The target is BgtE-20039: MRFSSIAIIFQSASIFATVLAGRVTNHILDQWKNFDCEGREFKGTVLDPLRQQAAKRVLDREVPPADESMIMNLKSQVDNLTYVLYVDDYPASYYFQKIEGYSTSLRGGDYFYETDYIYVLDGYGRACAIMMKKSTYHYSATRYEIANAQATYQLCTIST

The starting minibinder, our first template, is: GKIRVFVNGKVREYDLSDIGLDLSPDNPDVPDEDEDIEIIIDDPDLSPEDVTIRPNEDDPNLLEIRVGGVTFLIPMKKKQ

The predicted pose of the binder on its target:
Amino acid sequence: MRFSSIAIIFQSASIFATVLAGRVTNHILDQWKNFDCEGREFKGTVLDPLRQQAAKRVLDREVPPADESMIMNLKSQVDNLTYVLYVDDYPASYYFQKIEGYSTSLRGGDYFYETDYIYVLDGYGRACAIMMKKSTYHYSATRYEIANAQATYQLCTIST
Amino acid sequence: GKIRVFVNGKVREYDLSDIGLDLSPDNPDVPDEDEDIEIIIDDPDLSPEDVTIRPNEDDPNLLEIRVGGVTFLIPMKKKQ
């Protein structure tokens, strides 16, 4: 199923010029990939067992591919200096996997903020990036309920 | 108000009165100095001993909370 969608996109003549002009950061070993998420550094040597567990779910086809609009959002954040999406070729399929055991939430009055950390994996289970899912909630006193969550997704930087 | 920081289920508590915040009363949609704040961190690499709390150097209306390598900036207001 993903093959037919990818093949259609590849046949456009304009894709060749865009892909060749695109920024590419070739993979290194996953245990050497370090990410910085607004001051929270994730070292590949520490996270690699969790990446391997998430990669198994991807290789076992337990995870659907990421939505294309989300992938375009992430690509718009790439600068190939500090905001990186590791790839060997284009286009790549991506799979999102929450990094278990790492989260932060803040509650103060009617305001609730959450940050989750998410691996962006490829079809081989390699880490292409880590992203933050930042959620904001408000309690509405007039409705006596928590307002709908608003979420944004932001790439972490690579750290050296 | 009080600030409770849970790191992996272990709590540390601080009084906002012990922190030298220089707050403005006109910050809409933010906690005031009388509200309780909870920060819950699930992170097996961090411990409660890595928590520091201070006013932000650049903006006196921001409470800066550092947990290991993680920084949280919490906008706050003075109670009217």
């Amino acid at each position: 199923m993903r093959f037919s969608s990818i093949a259609i996109i590849f046949q456009s003549a304009s894709i060749f010029a865009t892909v060749l002009a695109g920024r590419v950061t070739n993979h290194i070993l996953d245990q050497w990939k370090n990410f910085d998420c607004e001051g929270r550094e994730f070292k590949g040597t520490v996270l690699d067992p969790l990446r391997q567990q998430a990669a198994k779910r991807v290789l076992d086809r337990e995870v659907p591919p990421a939505d294309e609009s989300m992938i375009m959002n992430l690509k718009s954040q790439v600068d190939n200096l500090t905001y990186v999406l590791y790839v060997d070729d284009y286009p790549a399929s991506y799979y999102f996997q929450k990094i278990e055991g790492y989260s932060t939430s803040l509650r103060g009055g009617d305001y609730f903020y959450e940050t989750d950390y998410i691996y962006v994996l490829d079809g081989y289970g390699r880490a292409c990036a880590i992203m933050m899912k930042k959620s904001t909630y408000h309690y509405s006193a007039t409705r006596y309920e928590i307002a709908n969550a608003q979420a944004t997704y932001q790439l972490c930087t690579i750290s050296t | 108000g009080k600030i409770r920081v849970f790191v992996n289920g272990k709590v540390r508590e601080y009084d906002l009165s012990d922190i030298g915040l220089d707050l403005s009363p006109d910050n809409p949609d933010v906690p005031d100095e009388d509200e309780d704040i909870e920060i819950i961190i699930d992170d097996p690499d961090l411990s409660p001993e890595d928590v520091t709390i201070r006013p932000n150097e650049d903006d006196p209306n921001l409470l800066e909370i550092r947990v290991g390598g993680v920084t949280f900036l919490i906008p706050m207001k003075k109670k009217q």

Nothing here is measured in an experiment: the structures and binding effects are all computational predictions.

## Trial 1: Four acidic residues

The binder's Asp36 grazes target residues 107–109, Glu38 and Asp42 form backbone hydrogen bonds with target Arg107 and Ser103, and Asp43 makes a salt bridge to target Arg40 while touching Tyr102. Does changing Asp36 to Glu, Glu38 to Asp, Asp42 to Glu and Asp43 to Phe loosen the binder's hold?

Yes, the predicted hold is far weaker, so the template stays. The variant has no reliable placement on the target, and no one substitution can be blamed.

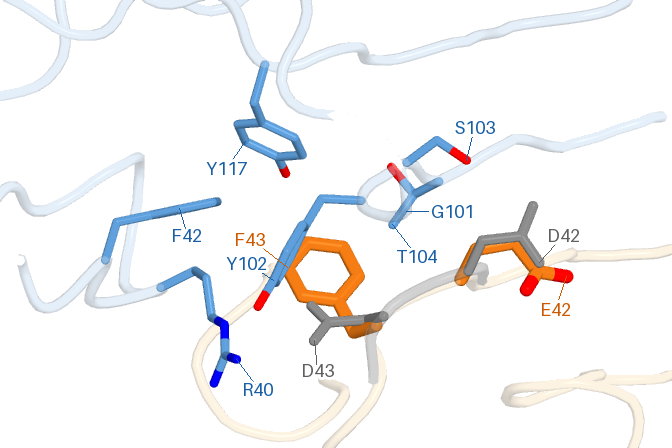
Asp43 to Phe and Asp42 to Glu near target Arg40, Tyr102 and Ser103, with old side chains gray, new ones orange and target residues blue. Throughout, dashed lines are the polar contacts of just the one model drawn; a bond that most other predictions lack is treated as absent in the text.

## Trial 2: Tryptophan on the strand

Binder Glu38 pairs with target Arg107 through its backbone. Is Glu38 to Trp likely to reinforce the interaction?

No, it is predicted to undermine it. The backbone bond survives and the ring rests against Arg107, so the contacts don't explain the drop. Perhaps a negative charge suits the neighboring arginine better.

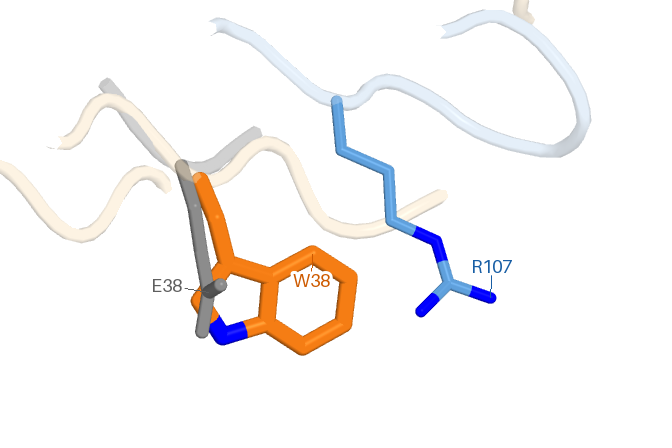
Glu38 to Trp beside target Arg107.

## Trial 3: Two prolines, two acids

Along with Glu38's backbone bond, binder Pro31 touches target Gly108 and Tyr111, Pro44 and Asp45 meet target Tyr102, and Asp45 bridges to target Arg40. Do Pro31 to Asp, Glu38 to Ala, Pro44 to Val and Asp45 to Tyr weaken or strengthen the association?

They greatly weaken the predicted association, leaving the binding arrangement uncertain. Losing two loop-stiffening prolines and a salt bridge may contribute.

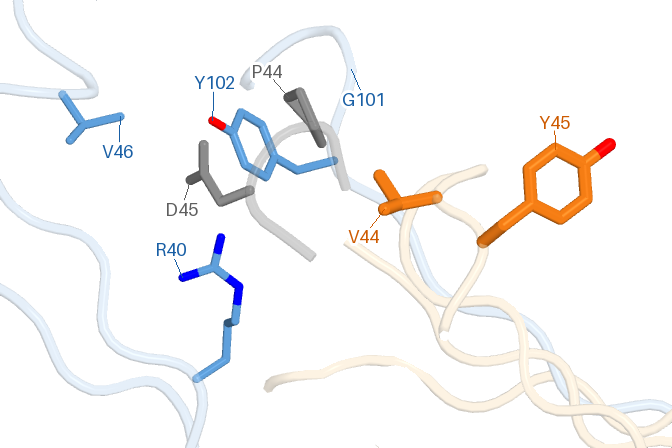
Asp45 to Tyr and Pro44 to Val, overlaid on the template's pose near target Arg40 and Tyr102.

## Trial 4: The strand and its flanks

Binder Glu35 brushes target Gly108 and Gly109, Ile40 pairs with the backbone of target Ser105, and Leu46 has no lasting contact. Do Glu35 to Asp, Ile40 to Thr and Leu46 to Tyr reduce the hold?

Yes, the computed hold falls sharply. Asp35 meets target Gly109, Thr40 keeps the backbone bond and Tyr46 reaches target Arg40. However, binder Asp45 lets go of target Tyr102, which suggests a disturbed loop.

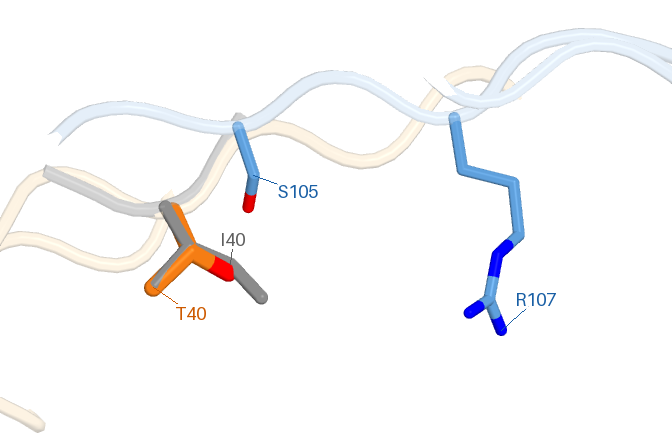
Ile40 to Thr near target Ser105 and Arg107.

## Trial 5: Polar side chains mid-strand

Binder Asp29 hydrogen-bonds to target Tyr111, Ile39 leans on target Leu106, Ile40 pairs with target Ser105, and Gly69 has no stable partner. Are Asp29 to Asn, Ile39 to Arg, Ile40 to Gln and Gly69 to His likely to reinforce the interaction?

No, they are expected to undermine it badly, and no dependable complex emerges. Placing a charge against the target's nonpolar Leu106 is one plausible cost.

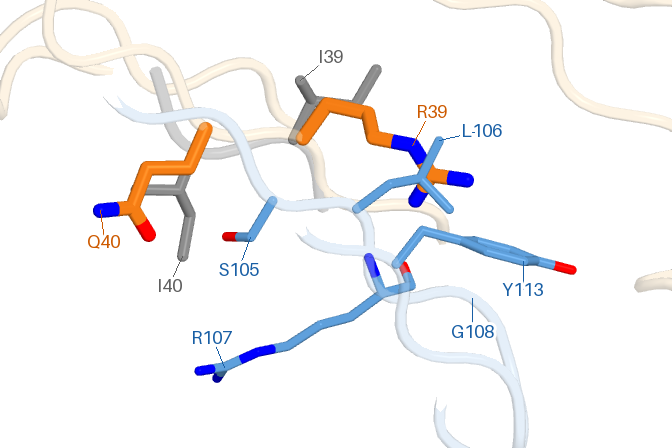
Ile39 to Arg and Ile40 to Gln, overlaid on the template's pose near target Ser105, Leu106 and Arg107.

## Trial 6: Larger side chains

Binder Val30 skims target Tyr111, Ile41 target Ser103 and Thr104, and Thr71 target Glu38, while Asp43 bridges to target Arg40. Do Val30 to Phe, Ile41 to Met, Asp43 to Tyr and Thr71 to Lys weaken or strengthen the association?

They weaken it severely in the prediction, and the binder's position becomes unclear. Tyrosine cannot replace the salt bridge, though the other substitutions may matter too.

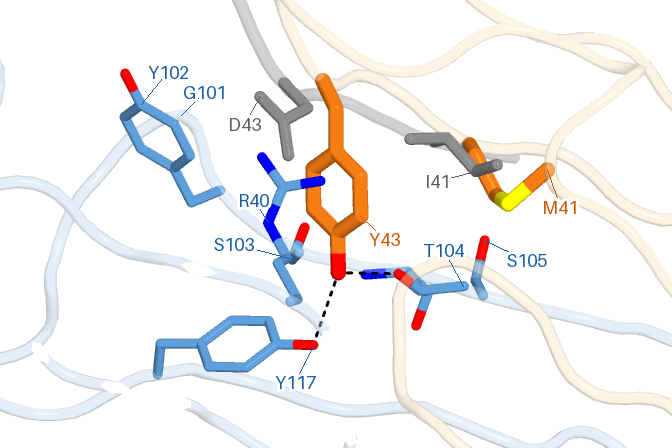
Asp43 to Tyr and Ile41 to Met near target Arg40, Tyr102 and Thr104.

## Trial 7: One more carbon at position 70

Val70, on a second binder strand, rests against target Arg40. Does Val70 to Ile loosen the hold?

No, the predicted hold becomes firmer, and this variant becomes the template. Ile70 reaches target Thr104 as well as Arg40, while binder Ile41 and Phe72 gain contacts with target Thr104 and Leu106, respectively. The larger nonpolar side chain probably fills the space better.

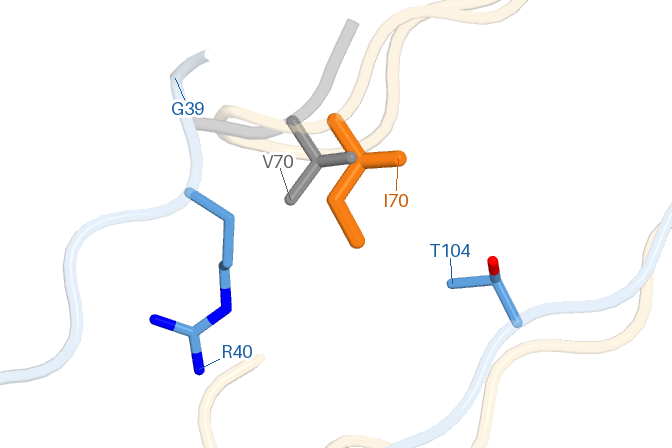
Val70 to Ile near target Gly39, Arg40 and Thr104.

## Trial 8: Tyrosine at position 46

In this template, binder Leu46 just grazes target Arg40. Is Leu46 to Tyr alone likely to reinforce the interaction?

No, it is predicted to undermine it heavily. The ring only brushes target Gly39 and Arg40, and binder Asp45 again loses target Tyr102. With these neighbors, the loop seems to accommodate tyrosine poorly.

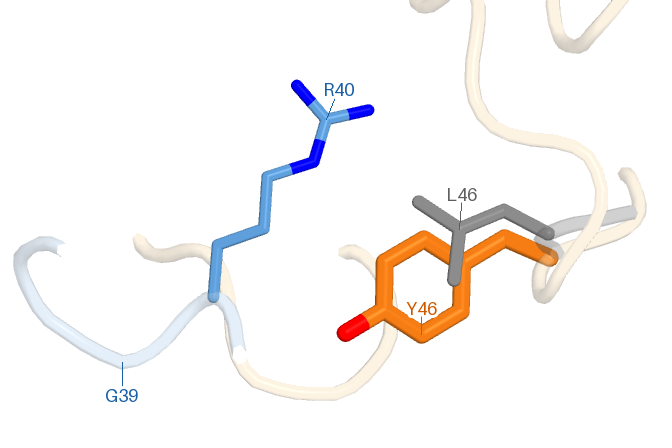
Leu46 to Tyr beside target Gly39 and Arg40.

## Trial 9: Alanine at position 43

Binder Asp43 pairs its charge with target Arg40 and touches target Tyr102. Does Asp43 to Ala weaken or strengthen the association?

It greatly weakens the modelled association. Alanine still touches Tyr102, but the salt bridge is gone, and binder Asp45 and Ile70 lose target Tyr102 and Thr104, respectively. The carboxylate probably anchors this loop.

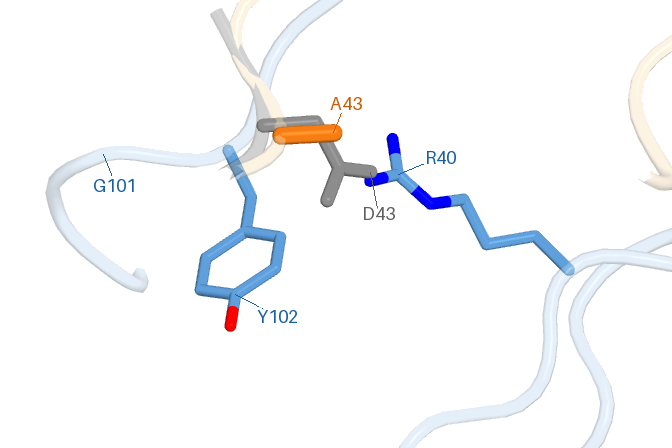
Asp43 to Ala near target Arg40, Gly101 and Tyr102.

## Trial 10: Rearranging the strand's charges

Binder Glu38, Ile39 and Ile40 line up with target Arg107, Leu106 and Ser105, and Leu46 skims target Arg40. Do Glu38 to Leu, Ile39 to Glu, Ile40 to Arg and Leu46 to Gly reduce the hold?

Yes, the predicted hold drops steeply, with no trustworthy placement. As in trial 5, a charge facing target Leu106 is one suspect among several.

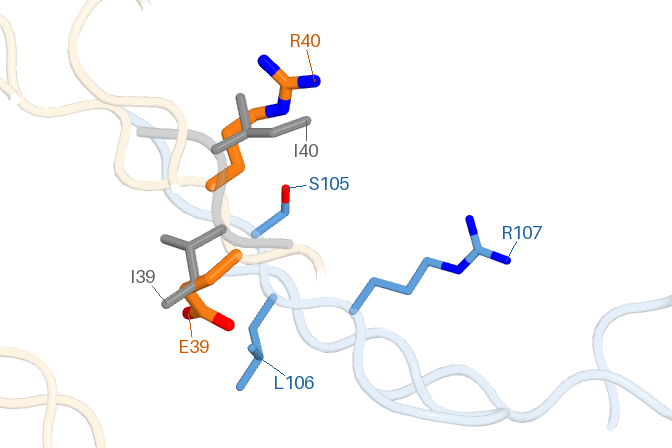
Ile40 to Arg and Ile39 to Glu, overlaid on the template's pose beside target Ser105, Leu106 and Arg107.

## Trial 11: Across the binding face

Binder Asp29 now only brushes target Tyr111, Asp42 pairs with target Ser103, Pro44 meets target Tyr102, and Phe72 covers target Thr104 and Leu106. Are Asp29 to Val, Asp42 to Ser, Pro44 to Met and Phe72 to Asp likely to reinforce the interaction?

No, the computed interaction is far poorer and its geometry uncertain. Burying an acid where the aromatic ring sat could be part of the cost.

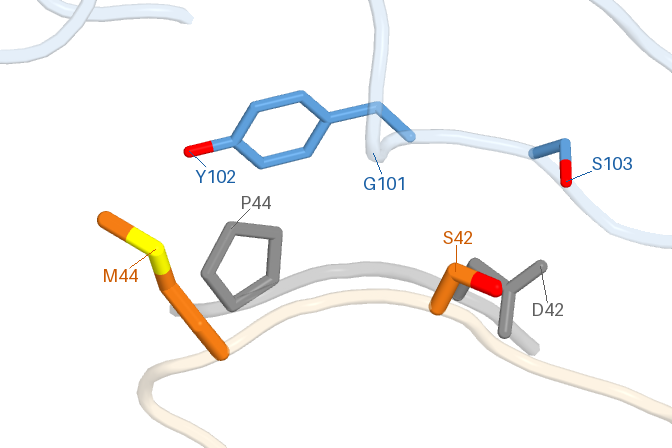
Asp42 to Ser and Pro44 to Met near target Gly101, Tyr102 and Ser103.

## Trial 12: An isomer at position 39

Binder Ile39 sits against target Leu106. Does Ile39 to Leu weaken or strengthen the association?

Neither: predicted binding is about the same, and the template keeps isoleucine. Leucine preserves the Leu106 contact, although binder Ile70 loses target Thr104 and Phe72 loses target Leu106. Either nonpolar shape appears to fit.

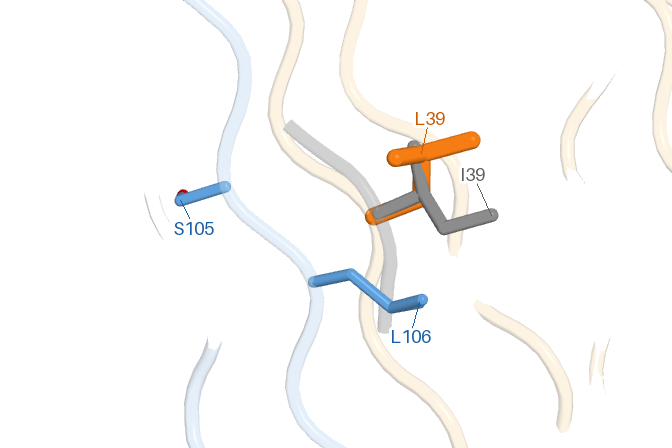
Ile39 to Leu beside target Ser105 and Leu106.

## Trial 13: Glutamines on the second strand

Binder Glu35 hydrogen-bonds to the backbone of target Gly109, while Ile70 and Phe72 together cover target Arg40, Thr104 and Leu106. Do Glu35 to Tyr, Ile70 to Gln and Phe72 to Gln loosen the hold?

Yes, the modelled hold is much looser. Tyr35 finds no steady partner, while Gln70 hydrogen-bonds to the target's Tyr117 and Cys37 backbone, and Gln72 to target Thr115. These bonds may not repay the cost of taking polar groups out of water.

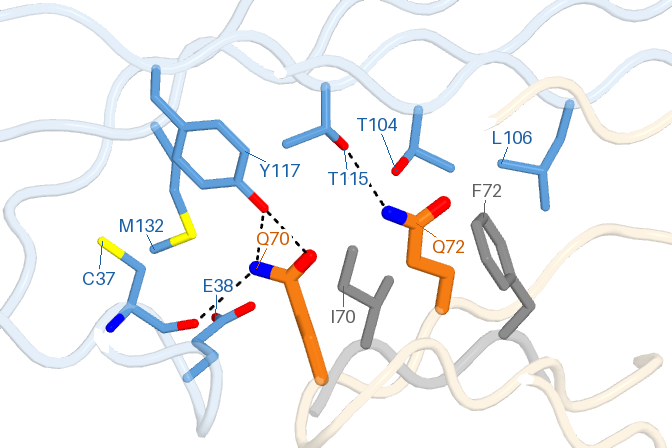
Ile70 to Gln and Phe72 to Gln near target Cys37, Leu106, Thr115 and Tyr117.

## Trial 14: Methionine at position 41

Binder Ile41 nestles against target Thr104. Is Ile41 to Met likely to reinforce the interaction?

No, it is predicted to undermine it severely. The binder shifts, Met41 makes only glancing contacts, and binder Asp45 loses both its salt bridge to target Arg40 and its packing against Tyr102. The longer, unbranched side chain probably fits poorly here.

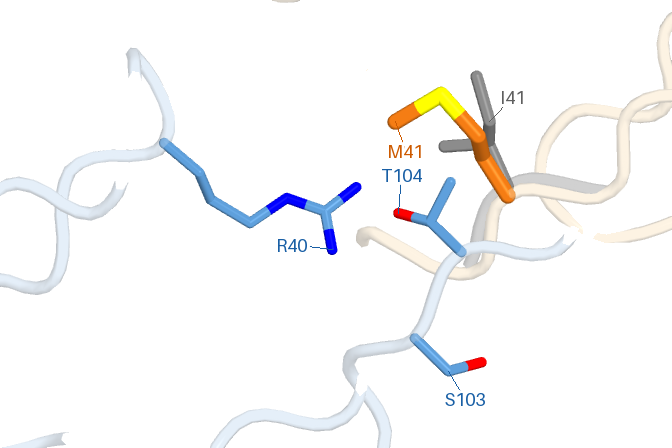
Ile41 to Met near target Arg40, Ser103 and Thr104, with the old binder overlaid on the new pose.

## Trial 15: Proline, a longer acid and valine

Binder Glu38 pairs with target Arg107, Asp43 bridges to target Arg40, and Ile70 touches target Arg40 and Thr104. Do Glu38 to Pro, Asp43 to Glu and Ile70 to Val weaken or strengthen the association?

They sharply weaken the predicted association, leaving no convincing arrangement. Proline lacks the backbone NH used in strand pairing, and valine reverses an earlier gain, so both may contribute.

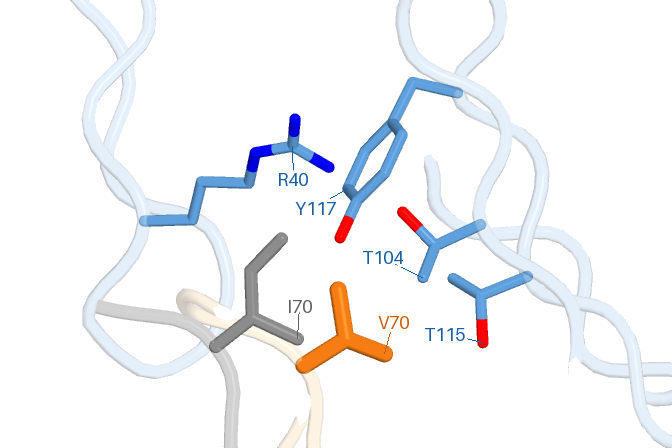
Ile70 to Val near target Arg40 and Thr104.

## Trial 16: Two loops and position 39

Binder Glu35 bonds to target Gly109, Ile39 meets target Leu106, and Gly69 skims target residues 38–40. Do Glu35 to Tyr, Ile39 to Asn and Gly69 to Met reduce the hold?

Yes, the expected hold is greatly reduced, and the binder cannot be placed reliably. A polar residue at position 39 is again a possible cause.

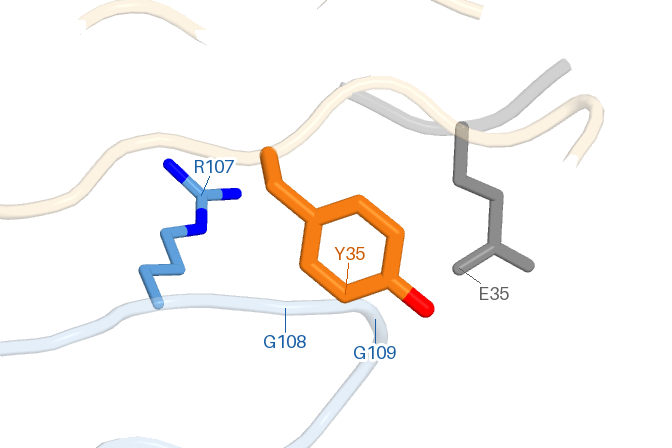
Glu35 to Tyr, overlaid on the template's pose near target Arg107, Gly108 and Gly109.

## Trial 17: Leucines and threonines

Binder Ile39 touches target Leu106, Ile40 and Asp42 pair with target Ser105 and Ser103, and Ile70 meets target Arg40 and Thr104. Are Ile39 to Leu, Ile40 to Thr, Asp42 to Thr and Ile70 to Leu likely to reinforce the interaction?

Yes, they are predicted to reinforce it, and all four enter the template. Both backbone bonds persist, and Thr42 adds a contact with target Gly101. The leucines keep target Leu106 and Arg40, though binder Leu70 and Phe72 give up target Thr104 and Leu106, respectively. Threonine's preference for strands may help, but no substitution can take sole credit.

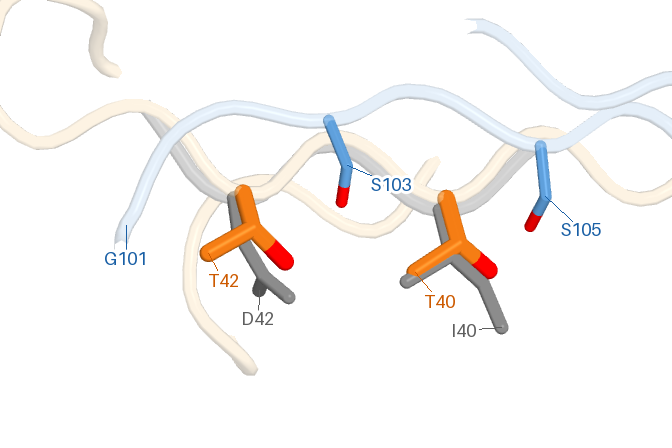
Asp42 to Thr and Ile40 to Thr near target Gly101, Ser103 and Ser105, with the old binder overlaid on the new pose.

## Trial 18: Moving a proline

Binder Ile41, Pro44 and Leu70 rest on target Thr104, Tyr102 and Arg40, respectively. Do Ile41 to Pro, Pro44 to Ala and Leu70 to Asn weaken or strengthen the association?

They greatly weaken the computed association, and no clear binding mode remains. Proline may distort the pairing strand, while asparagine replaces a nonpolar contact.

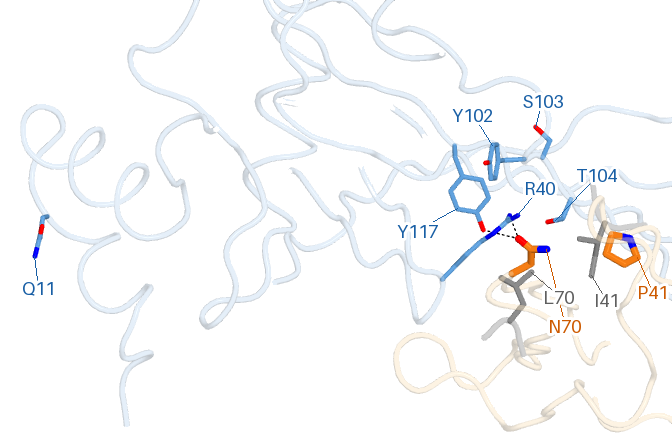
Leu70 to Asn and Ile41 to Pro near target Arg40, Tyr102 and Thr104.

## Trial 19: Two shorter side chains and a ring

Binder Glu35 grazes target Gly109, Ile41 sits on target Thr104, and Leu46 has no consistent contact. Do Glu35 to Asp, Ile41 to Val and Leu46 to Tyr loosen the hold?

No, the predicted hold becomes firmer, and all three are kept. Asp35 settles against target Gly109 and Tyr46 against target Arg40, while Val41 only brushes target Ser103 and Thr104. Asp35 and Tyr46 make those same contacts in trial 4, so the smaller Val41 or the changed template may be what lets them work here.

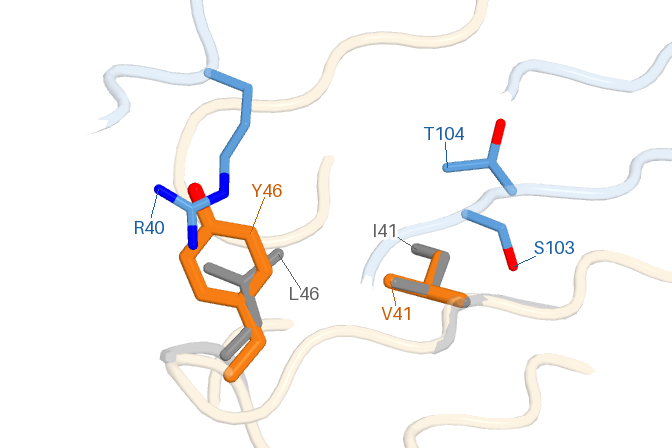
Ile41 to Val and Leu46 to Tyr near target Arg40, Ser103 and Thr104.

## What BgtE-20039 wants from a binder

The best design comes from trial 19 and is predicted to bind far better than the start. It carries Asp35, Leu39, Thr40, Val41, Thr42, Tyr46 and Leu70: GKIRVFVNGKVREYDLSDIGLDLSPDNPDVPDEDDDIELTVTDPDYSPEDVTIRPNEDDPNLLEIRVGGLTFLIPMKKKQ

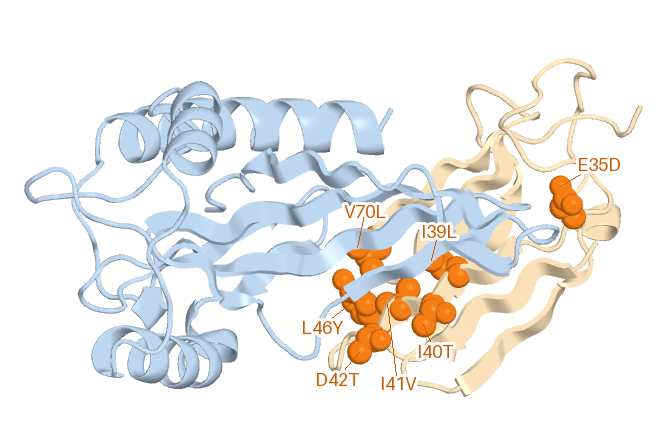
The final complex, with the target pale blue, the binder pale orange and side chains that differ from the start as orange spheres.

The predictions favor a binder strand whose positions 38, 40 and 42 pair with the backbone of target Arg107, Ser105 and Ser103. Glutamate beats tryptophan at 38, and threonines suit 40 and 42 in combination. In the adjoining loop, Asp43 and Asp45 supply negative charge for target Arg40, with the clearest evidence for Asp43, while Pro44 rests on target Tyr102.

They also favor nonpolar packing: isoleucine or leucine at binder positions 39 and 70, a compact isoleucine or valine at 41, and Phe72 and Ile74 over target Thr104 and Leu106. Tyr46 depends on its surroundings, hurting as a lone substitution yet belonging to the best design.

The predictions argue most directly against methionine at 41 and removing the acid at 43. Prolines in the pairing strand and polar or charged side chains at 39, 70 and 72 also look best avoided, although that evidence comes only from combined substitutions.